Target, an HTH APSES-type domain-containing protein from Rhizopus: MDLNHSRPSLNVVDWEHENTACYQIEARDICVSRRQDNDMVNCTKLLNLAGLSRTRREAILNDEGHRVVARVGSMALKGVWLPLDRAKYLAETYGLTDLLYPLLVNDPSNFLSSQSN

Starting antibody Fv, with heavy (HC) and light (LC) chains each numbered sequentially: VH: QVQLVQSGAEVKKPGASVKVSCRASGYTSTKSLSSWVRQAPGQGLEWMGWINLGSGRTDYSQKLQGRVTMTTDTSTNTVYMELRTLQSDDTAVYYCARRIKNEDSKDPRHIKLVWGQGTTVTVSS VL: DVVMTQSPLSLPVTLGQPASISCRSSQSLLYSEDDMRLNWFQQGPGQSPRRLIYKASNRLSGVPDRFSGSGSGTDFTLKISRVEAEDVGVYYCMQTLQFSRTFGGGTKVEIK

Predicted structure:
Amino acid sequence: MDLNHSRPSLNVVDWEHENTACYQIEARDICVSRRQDNDMVNCTKLLNLAGLSRTRREAILNDEGHRVVARVGSMALKGVWLPLDRAKYLAETYGLTDLLYPLLVNDPSNFLSSQSN
Amino acid sequence: QVQLVQSGAEVKKPGASVKVSCRASGYTSTKSLSSWVRQAPGQGLEWMGWINLGSGRTDYSQKLQGRVTMTTDTSTNTVYMELRTLQSDDTAVYYCARRIKNEDSKDPRHIKLVWGQGTTVTVSS
Amino acid sequence: DVVMTQSPLSLPVTLGQPASISCRSSQSLLYSEDDMRLNWFQQGPGQSPRRLIYKASNRLSGVPDRFSGSGSGTDFTLKISRVEAEDVGVYYCMQTLQFSRTFGGGTKVEIK
């Protein structure tokens, strides 16, 4: 039980294939990422973090109109990416808002400075 | 073919600021990550930070946070790096670099990192 | 920050002979699966740096096949199978696991 576990730290990772950096949080051994260039969020990973089955995740993601599928690169970055407002909605729906807060704020970089010091 | 041309050498006094430009020619993509690296005389390379050209978002090295600002002017395809409160140990050659992704190529061997010629900044009293 | 340690600092070699450069990181550079976040750069005298190797072992297009990278986790090696005069310069490893990239201290390759 990780009741005393500190808030997951925010990192920046490179996604060379997509020529962008991403903000990233690892929680419960799952990495959830947000592209810096367009603010899209890997919602395959977000729903996996929520503990949903593959079938439920696919059903939810297939209903999204503005989805982009990444099939190449590191496993942590593959999946279905959605606009930030849709990712916030899913995070709220599945109780992940507090866990993913540093990733989903307007400017995540404020949490990088806090952790670096 | 992409070339990066940097502004000329500068001599500054301690406490001043310097702003180095890096203009790209031959490639016009706004979906590019631009980096700055410096090298003090006789020393190794030091990464300073990067800017996402499409969004204007930046990430800076912890050492330089608060003293460095990177910006872009998309109309001139130019990236700027400004370093404030200069000290003598900021004397270095400053390089810009830009990552160029080939078209729809899925071959990562063709992702190129193009470098500018370097800009010498000398900080002396 | 991830600390990158290179050895040797200076490597005099005879033309046509092999060269081997070591790089060690203070933590594993494995990001995901086989995505090892280690690059190698070459900087000739008076020149801008040039990337040779990505993901520890993959040569970029246009890099001569006498250059090869190996290693995983925290220990990495760049090898030049037969040193040529144009290979003179300083070689750097760089980790890209963290956004705050860090370079090794450099290994100066020179012809003796």

All structures and binding outcomes described here are predicted by computation, and none has been measured.

## HC K106->Y and P108->L

The HC K106->Y, P108->L mutant shows better predicted binding and becomes the working design. In CDR-H3, K106 only grazes target H17, and P108 has no stable contact. Y106 makes a backbone hydrogen bond with target H17 and rests against H17 and V72, while L108 lies against target E16 and H17. The added packing probably helps, but neither mutation can be credited alone.

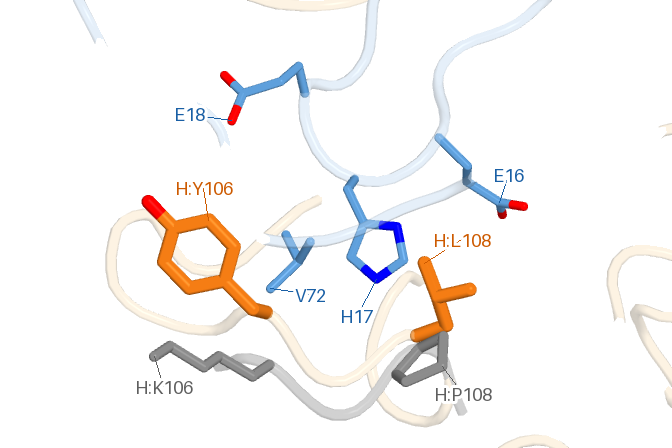
HC K106->Y and P108->L, with old side chains in gray, new ones in orange, and target E16, H17, E18 and V72 in blue. These views use one predicted model apiece and draw its polar contacts as dashes; the text follows the consensus of the predictions, so the two can differ.

## HC L33->M and L108->P

Introducing HC L33->M and L108->P keeps predicted affinity about the same, and neither is adopted. In CDR-H1, L33 touches target T20 and A21, whereas methionine touches only T20. Restoring proline at HC 108 removes the packing against target E16 and H17, so those contacts appear dispensable in this combination.

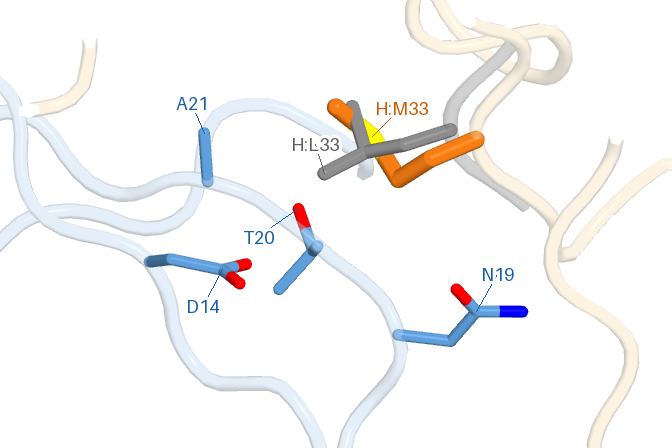
HC L33->M beside target D14, N19, T20 and A21.

## LC F99->I

Predicted affinity after LC F99->I is essentially unchanged, and the working design keeps phenylalanine. Either side chain at this CDR-L3 position sits against target V12, suggesting that a hydrophobic group serves here without needing to be aromatic.

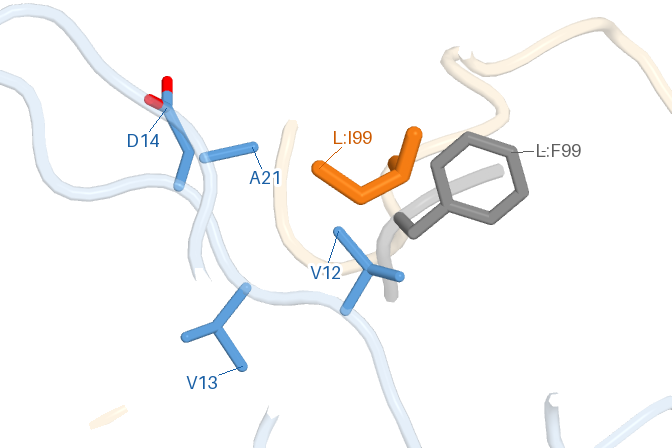
LC F99->I beside target V12, V13, D14 and A21.

## HC R57->K

The HC R57->K mutant shows poorer predicted binding and is set aside. In CDR-H2, R57 forms a salt bridge with target D39, hydrogen-bonds to the Q36 backbone and lies against Y23 and Q36, despite the like charge of target R34 nearby. Lysine keeps the salt bridge but loses the hydrogen bond and the Y23 contact. Arginine's broad guanidinium group thus seems to supply more than charge.

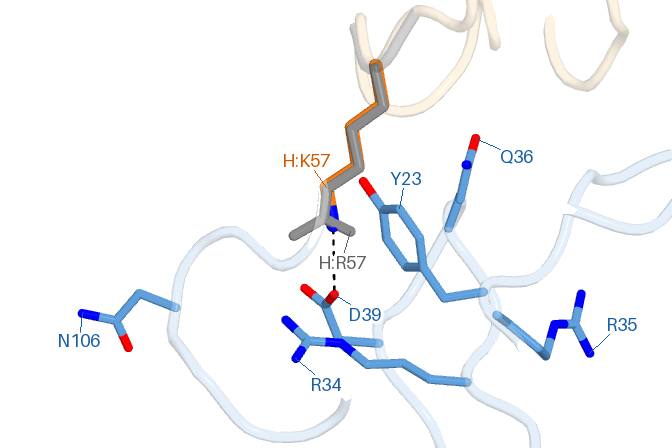
HC R57->K among target Y23, R34, Q36 and D39.

## LC S32->D

Introducing LC S32->D raises predicted affinity, and the mutation joins the working design. The CDR-L1 serine only brushes target S74 and M75. Aspartate packs against both and hydrogen-bonds to the backbone of target M75 and A76, while LC D35 gains a hydrogen bond to target S74. A carboxylate is a good acceptor for backbone amides and plausibly anchors this loop.

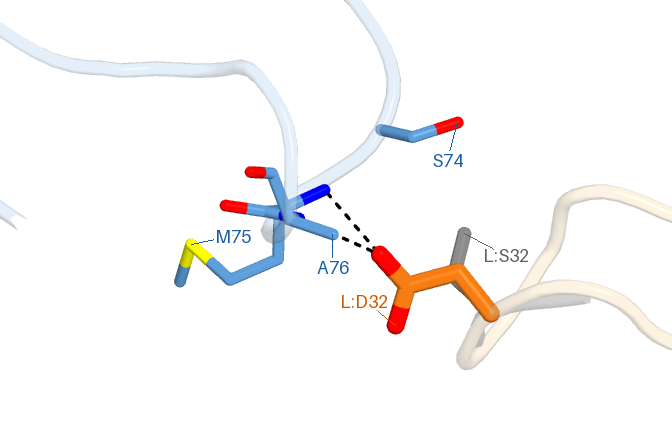
LC S32->D beside target S74, M75 and A76.

## HC R57->M

Computed affinity after HC R57->M is sharply reduced, so arginine stays. Methionine preserves the packing against target Y23 and Q36 but forms neither the D39 salt bridge nor the Q36 backbone hydrogen bond. The penalty exceeds that of lysine, which suggests that positive charge matters here.

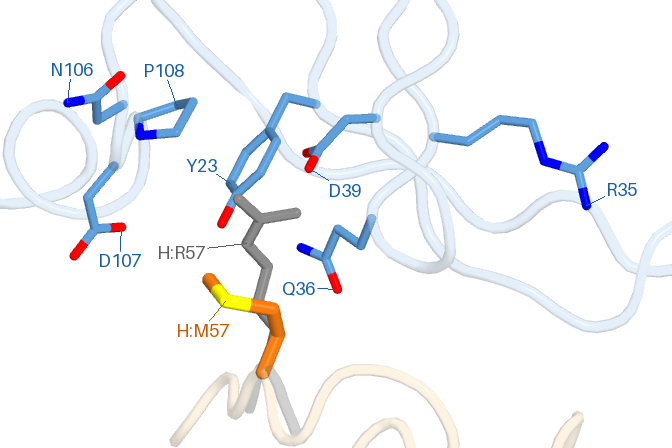
HC R57->M among target Y23, Q36, D39 and N106.

## LC Y31->I and D32->F

The LC Y31->I, D32->F mutant shows much poorer predicted binding and is dropped. In CDR-L1, Y31 contacts target V13, S74 and A76 and hydrogen-bonds to Q24, whereas isoleucine makes no lasting contact. F32 rests on target S74 and A76 but lacks aspartate's hydrogen bonds to the backbone, and LC D35 loses its bond to S74. The loss of these polar contacts is a likely cause, although the mutations' shares cannot be separated.

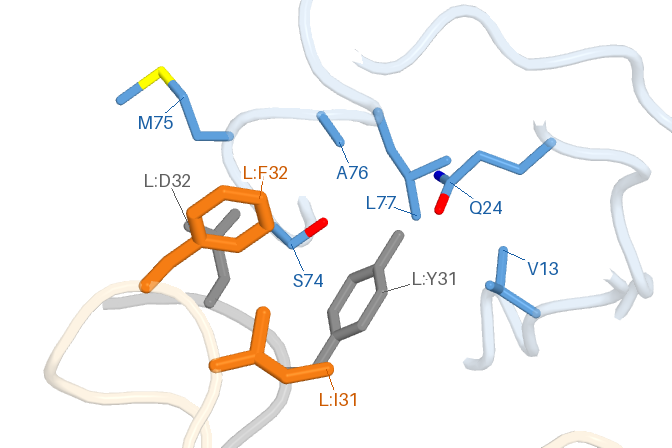
LC Y31->I and D32->F near target V13, Q24, S74, M75 and A76.

## HC R99->N

Introducing HC R99->N lowers predicted affinity, and the working design is unchanged. R99, in CDR-H3, forms a salt bridge with target D14, lies against E16 and N19, and hydrogen-bonds to N19. Asparagine retains only a backbone hydrogen bond with N19, and LC R101 also stops packing against target D14. A short, neutral side chain apparently cannot replace arginine's reach and charge.

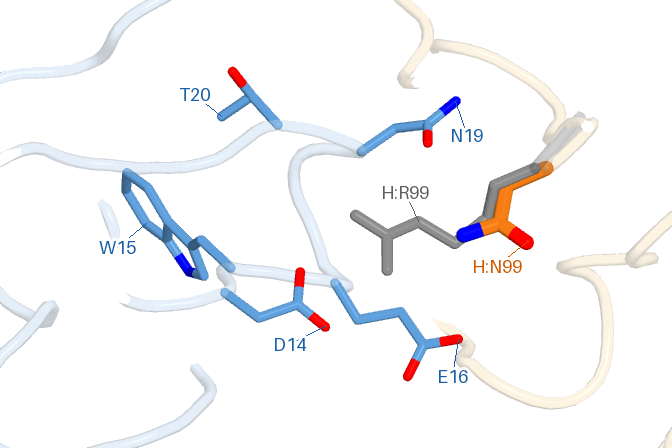
HC R99->N beside target D14, E16 and N19.

## LC R101->G

Modelled affinity after LC R101->G is greatly reduced, and the mutation is discarded. This CDR-L3 arginine packs against target D14 and forms a salt bridge with it, while glycine does neither. The binder shifts on the target, and HC K31 loses its backbone hydrogen bond with target N19. The arginine may help set the binder's orientation, though glycine's flexibility could also contribute.

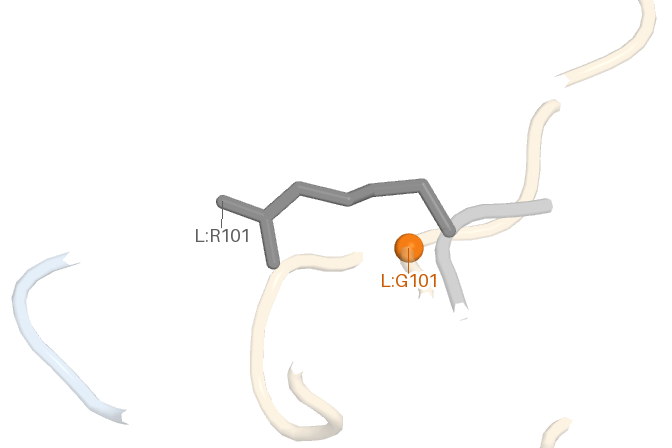
LC R101->G, with the old binder laid onto the new pose and no target residue near enough to draw.

## LC R37->L

The LC R37->L mutant shows weaker predicted binding and is not kept. R37, in CDR-L1, hydrogen-bonds to the backbone of target D14, whereas leucine finds no stable partner. Nearby, LC Y31 loses contact with target A76, LC D35 its bond to target S74, and LC R101 its packing against target D14. A nonpolar residue here seems to unsettle its neighbours.

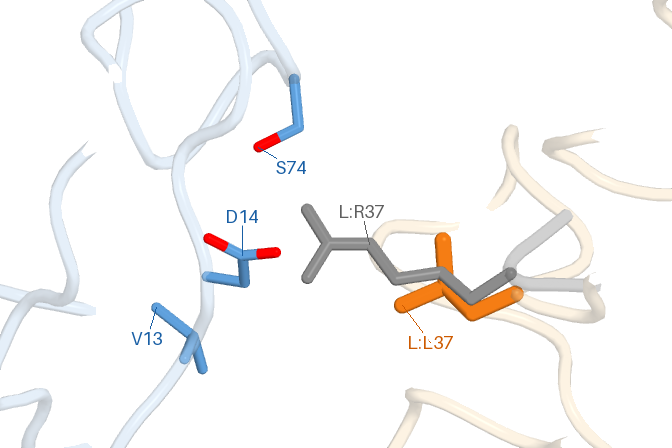
LC R37->L near target V13, D14 and S74.

## HC R57->L and R99->K

Introducing HC R57->L and R99->K lowers predicted affinity steeply, so both arginines remain. L57 still touches target Y23 and Q36 but loses the D39 salt bridge and the Q36 backbone bond, and HC S55 lets go of target Q36 and D37. K99 keeps the salt bridge to target D14 and adds one to E16, but holds N19 only by a backbone bond. The methionine result makes HC 57 the likelier source of the penalty, though this pair does not isolate it.

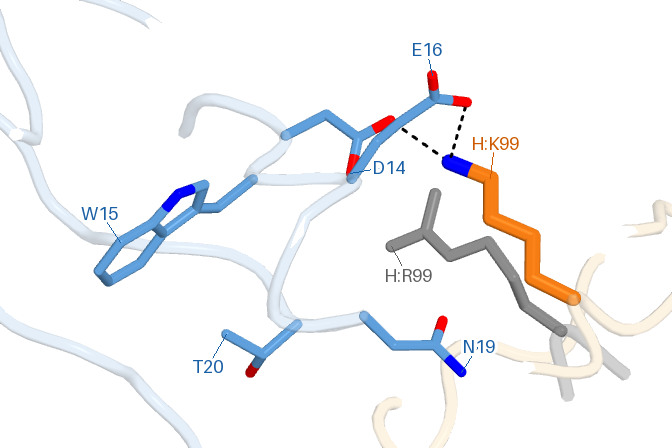
HC R99->K beside target D14, E16 and N19.

## HC D59->K

Predicted affinity after HC D59->K is reduced, and aspartate is retained. In CDR-H2, D59 sits against target V12 and hydrogen-bonds to Q36. Lysine gives up both and only skims target L112, S116 and N117. The longer, oppositely charged side chain probably fits this site poorly.

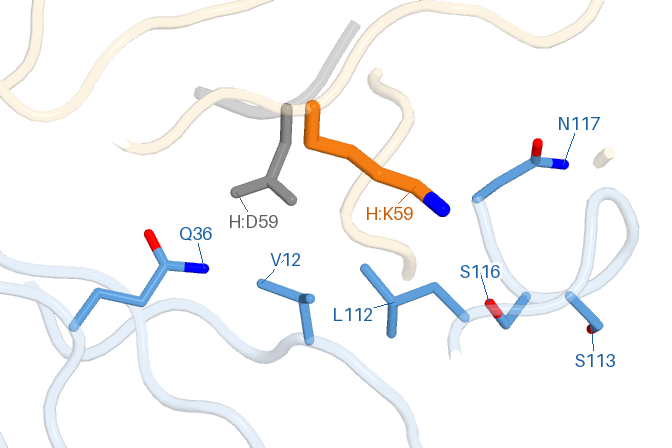
HC D59->K with target V12, Q36, L112, S116 and N117.

## HC R57->L

The HC R57->L mutant shows far poorer predicted binding and is set aside. Of arginine's contacts, leucine keeps only the packing against target Q36. HC N52 also loses its contacts with target T20 and D37, and HC S55 its bond to the target Q36 backbone. Leucine alone is thus enough for a large penalty, consistent with a need for charge and hydrogen bonding here.

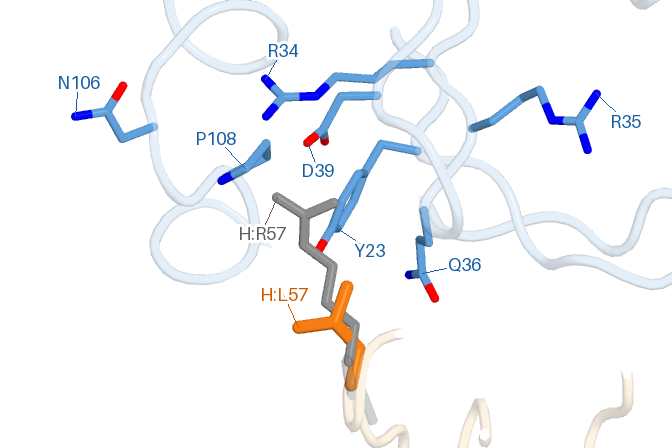
HC R57->L among target Y23, R34, Q36 and D39.

## HC Y106->E

Introducing HC Y106->E leaves predicted affinity about level, and tyrosine stays. In the working design, Y106 makes a backbone hydrogen bond with target H17, while glutamate only grazes H17 and V72. This CDR-H3 position appears tolerant, and the source of the earlier gain from HC 106 and 108 remains unresolved.

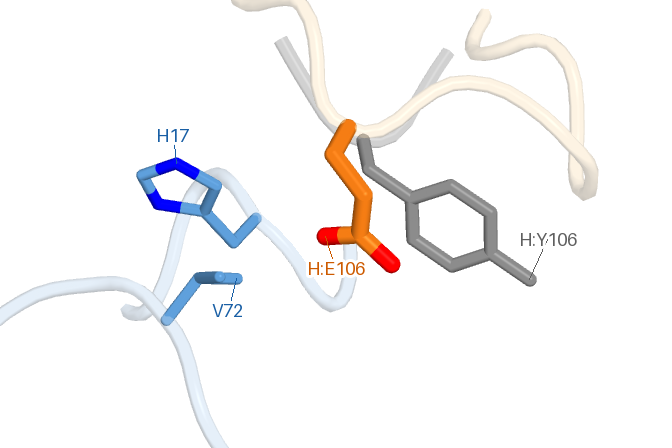
HC Y106->E near target H17 and V72.

## LC Y31->L and R37->K

Computed affinity after LC Y31->L and R37->K is roughly unchanged, and neither is carried forward. L31 loses tyrosine's packing and its bond to target Q24, merely brushing S74. K37 loses the bond to the target D14 backbone and just reaches E16. The lost contacts do not explain this result. Retained positive charge at LC 37 may matter more than the hydrogen bond, or new contacts between HC Y106 and target E18 may compensate.

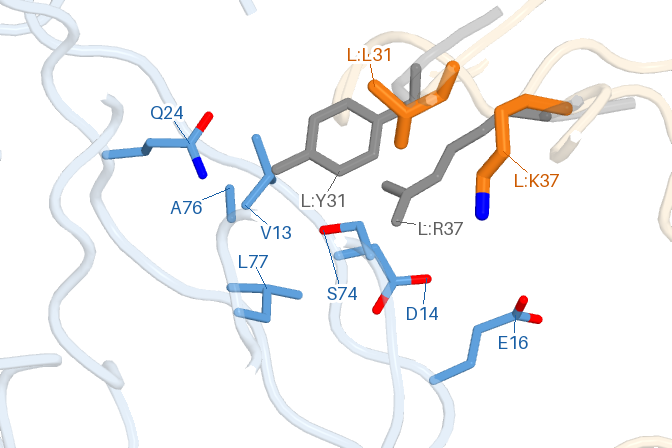
LC Y31->L and R37->K near target D14, E16, Q24 and S74.

## LC R37->F

The LC R37->F mutant shows much weaker predicted binding and is dropped. Phenylalanine loses the bond to the target D14 backbone and makes no stable contact of its own. As with leucine, LC Y31 and R101 stop packing against target A76 and D14, respectively. Of the replacements tried, only lysine is tolerated, albeit in a double mutant, suggesting that this acidic stretch of the target prefers a positive neighbour.

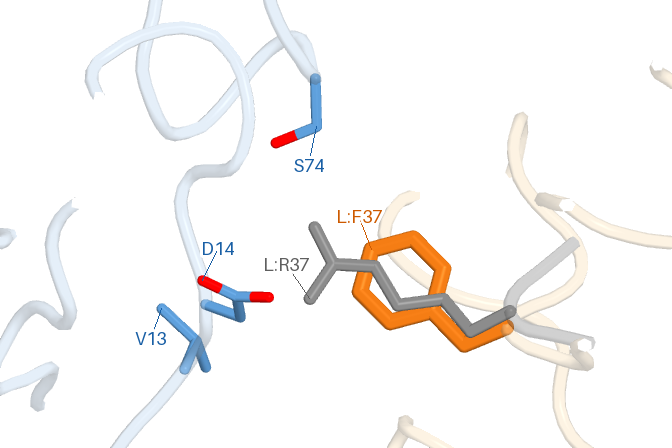
LC R37->F near target V13, D14 and S74.

## HC G54->P

Introducing HC G54->P raises predicted affinity, and the mutation enters the working design. The CDR-H2 glycine scarcely reaches target D37, whereas the proline ring rests against it. Proline may also stiffen the loop that presents HC N52, S55 and R57 to the target.

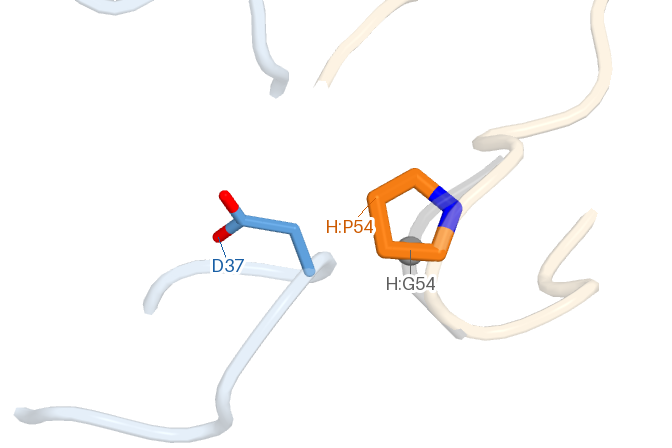
HC G54->P beside target D37.

## Final design

The best design combines HC G54->P, K106->Y and P108->L with LC S32->D. It is predicted to bind far better than the starting design, and its interface is modelled with confidence.

Final sequence: VH: QVQLVQSGAEVKKPGASVKVSCRASGYTSTKSLSSWVRQAPGQGLEWMGWINLPSGRTDYSQKLQGRVTMTTDTSTNTVYMELRTLQSDDTAVYYCARRIKNEDSYDLRHIKLVWGQGTTVTVSS VL: DVVMTQSPLSLPVTLGQPASISCRSSQSLLYDEDDMRLNWFQQGPGQSPRRLIYKASNRLSGVPDRFSGSGSGTDFTLKISRVEAEDVGVYYCMQTLQFSRTFGGGTKVEIK

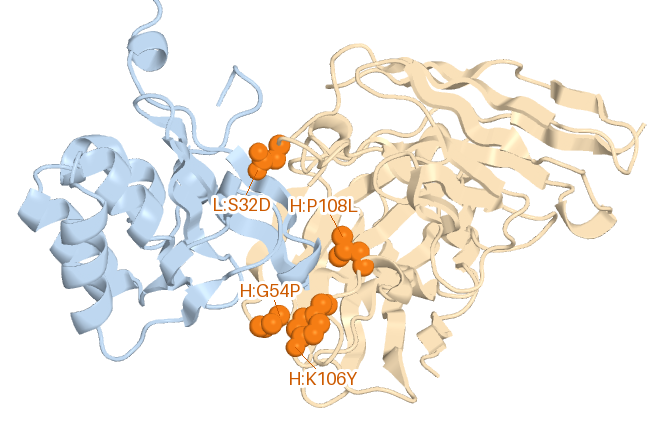
The final complex, with the target in pale blue, the binder in pale orange and side chains that differ from the start as orange spheres.

## What the target wants

The predictions favor positive side chains facing the target's acidic residues: arginine at HC 57 for target D39 and the Q36 backbone, and at HC 99 and LC 101 for target D14. LC 37 also appears to need a positive residue. Aspartate is favored at LC 32, against the backbone of target M75 and A76, and at HC 59, beside target Q36.

Around this polar core, the predictions favor proline at HC 54 against target D37, and tyrosine and leucine together at HC 106 and 108 near target H17, although neither of that pair appears essential. LC 99 accepts phenylalanine or isoleucine against target V12.

They disfavor nonpolar replacements at HC 57 and LC 37, small neutral ones at HC 99 and LC 101, lysine at HC 57 or 59, and making LC 31 and 32 nonpolar together.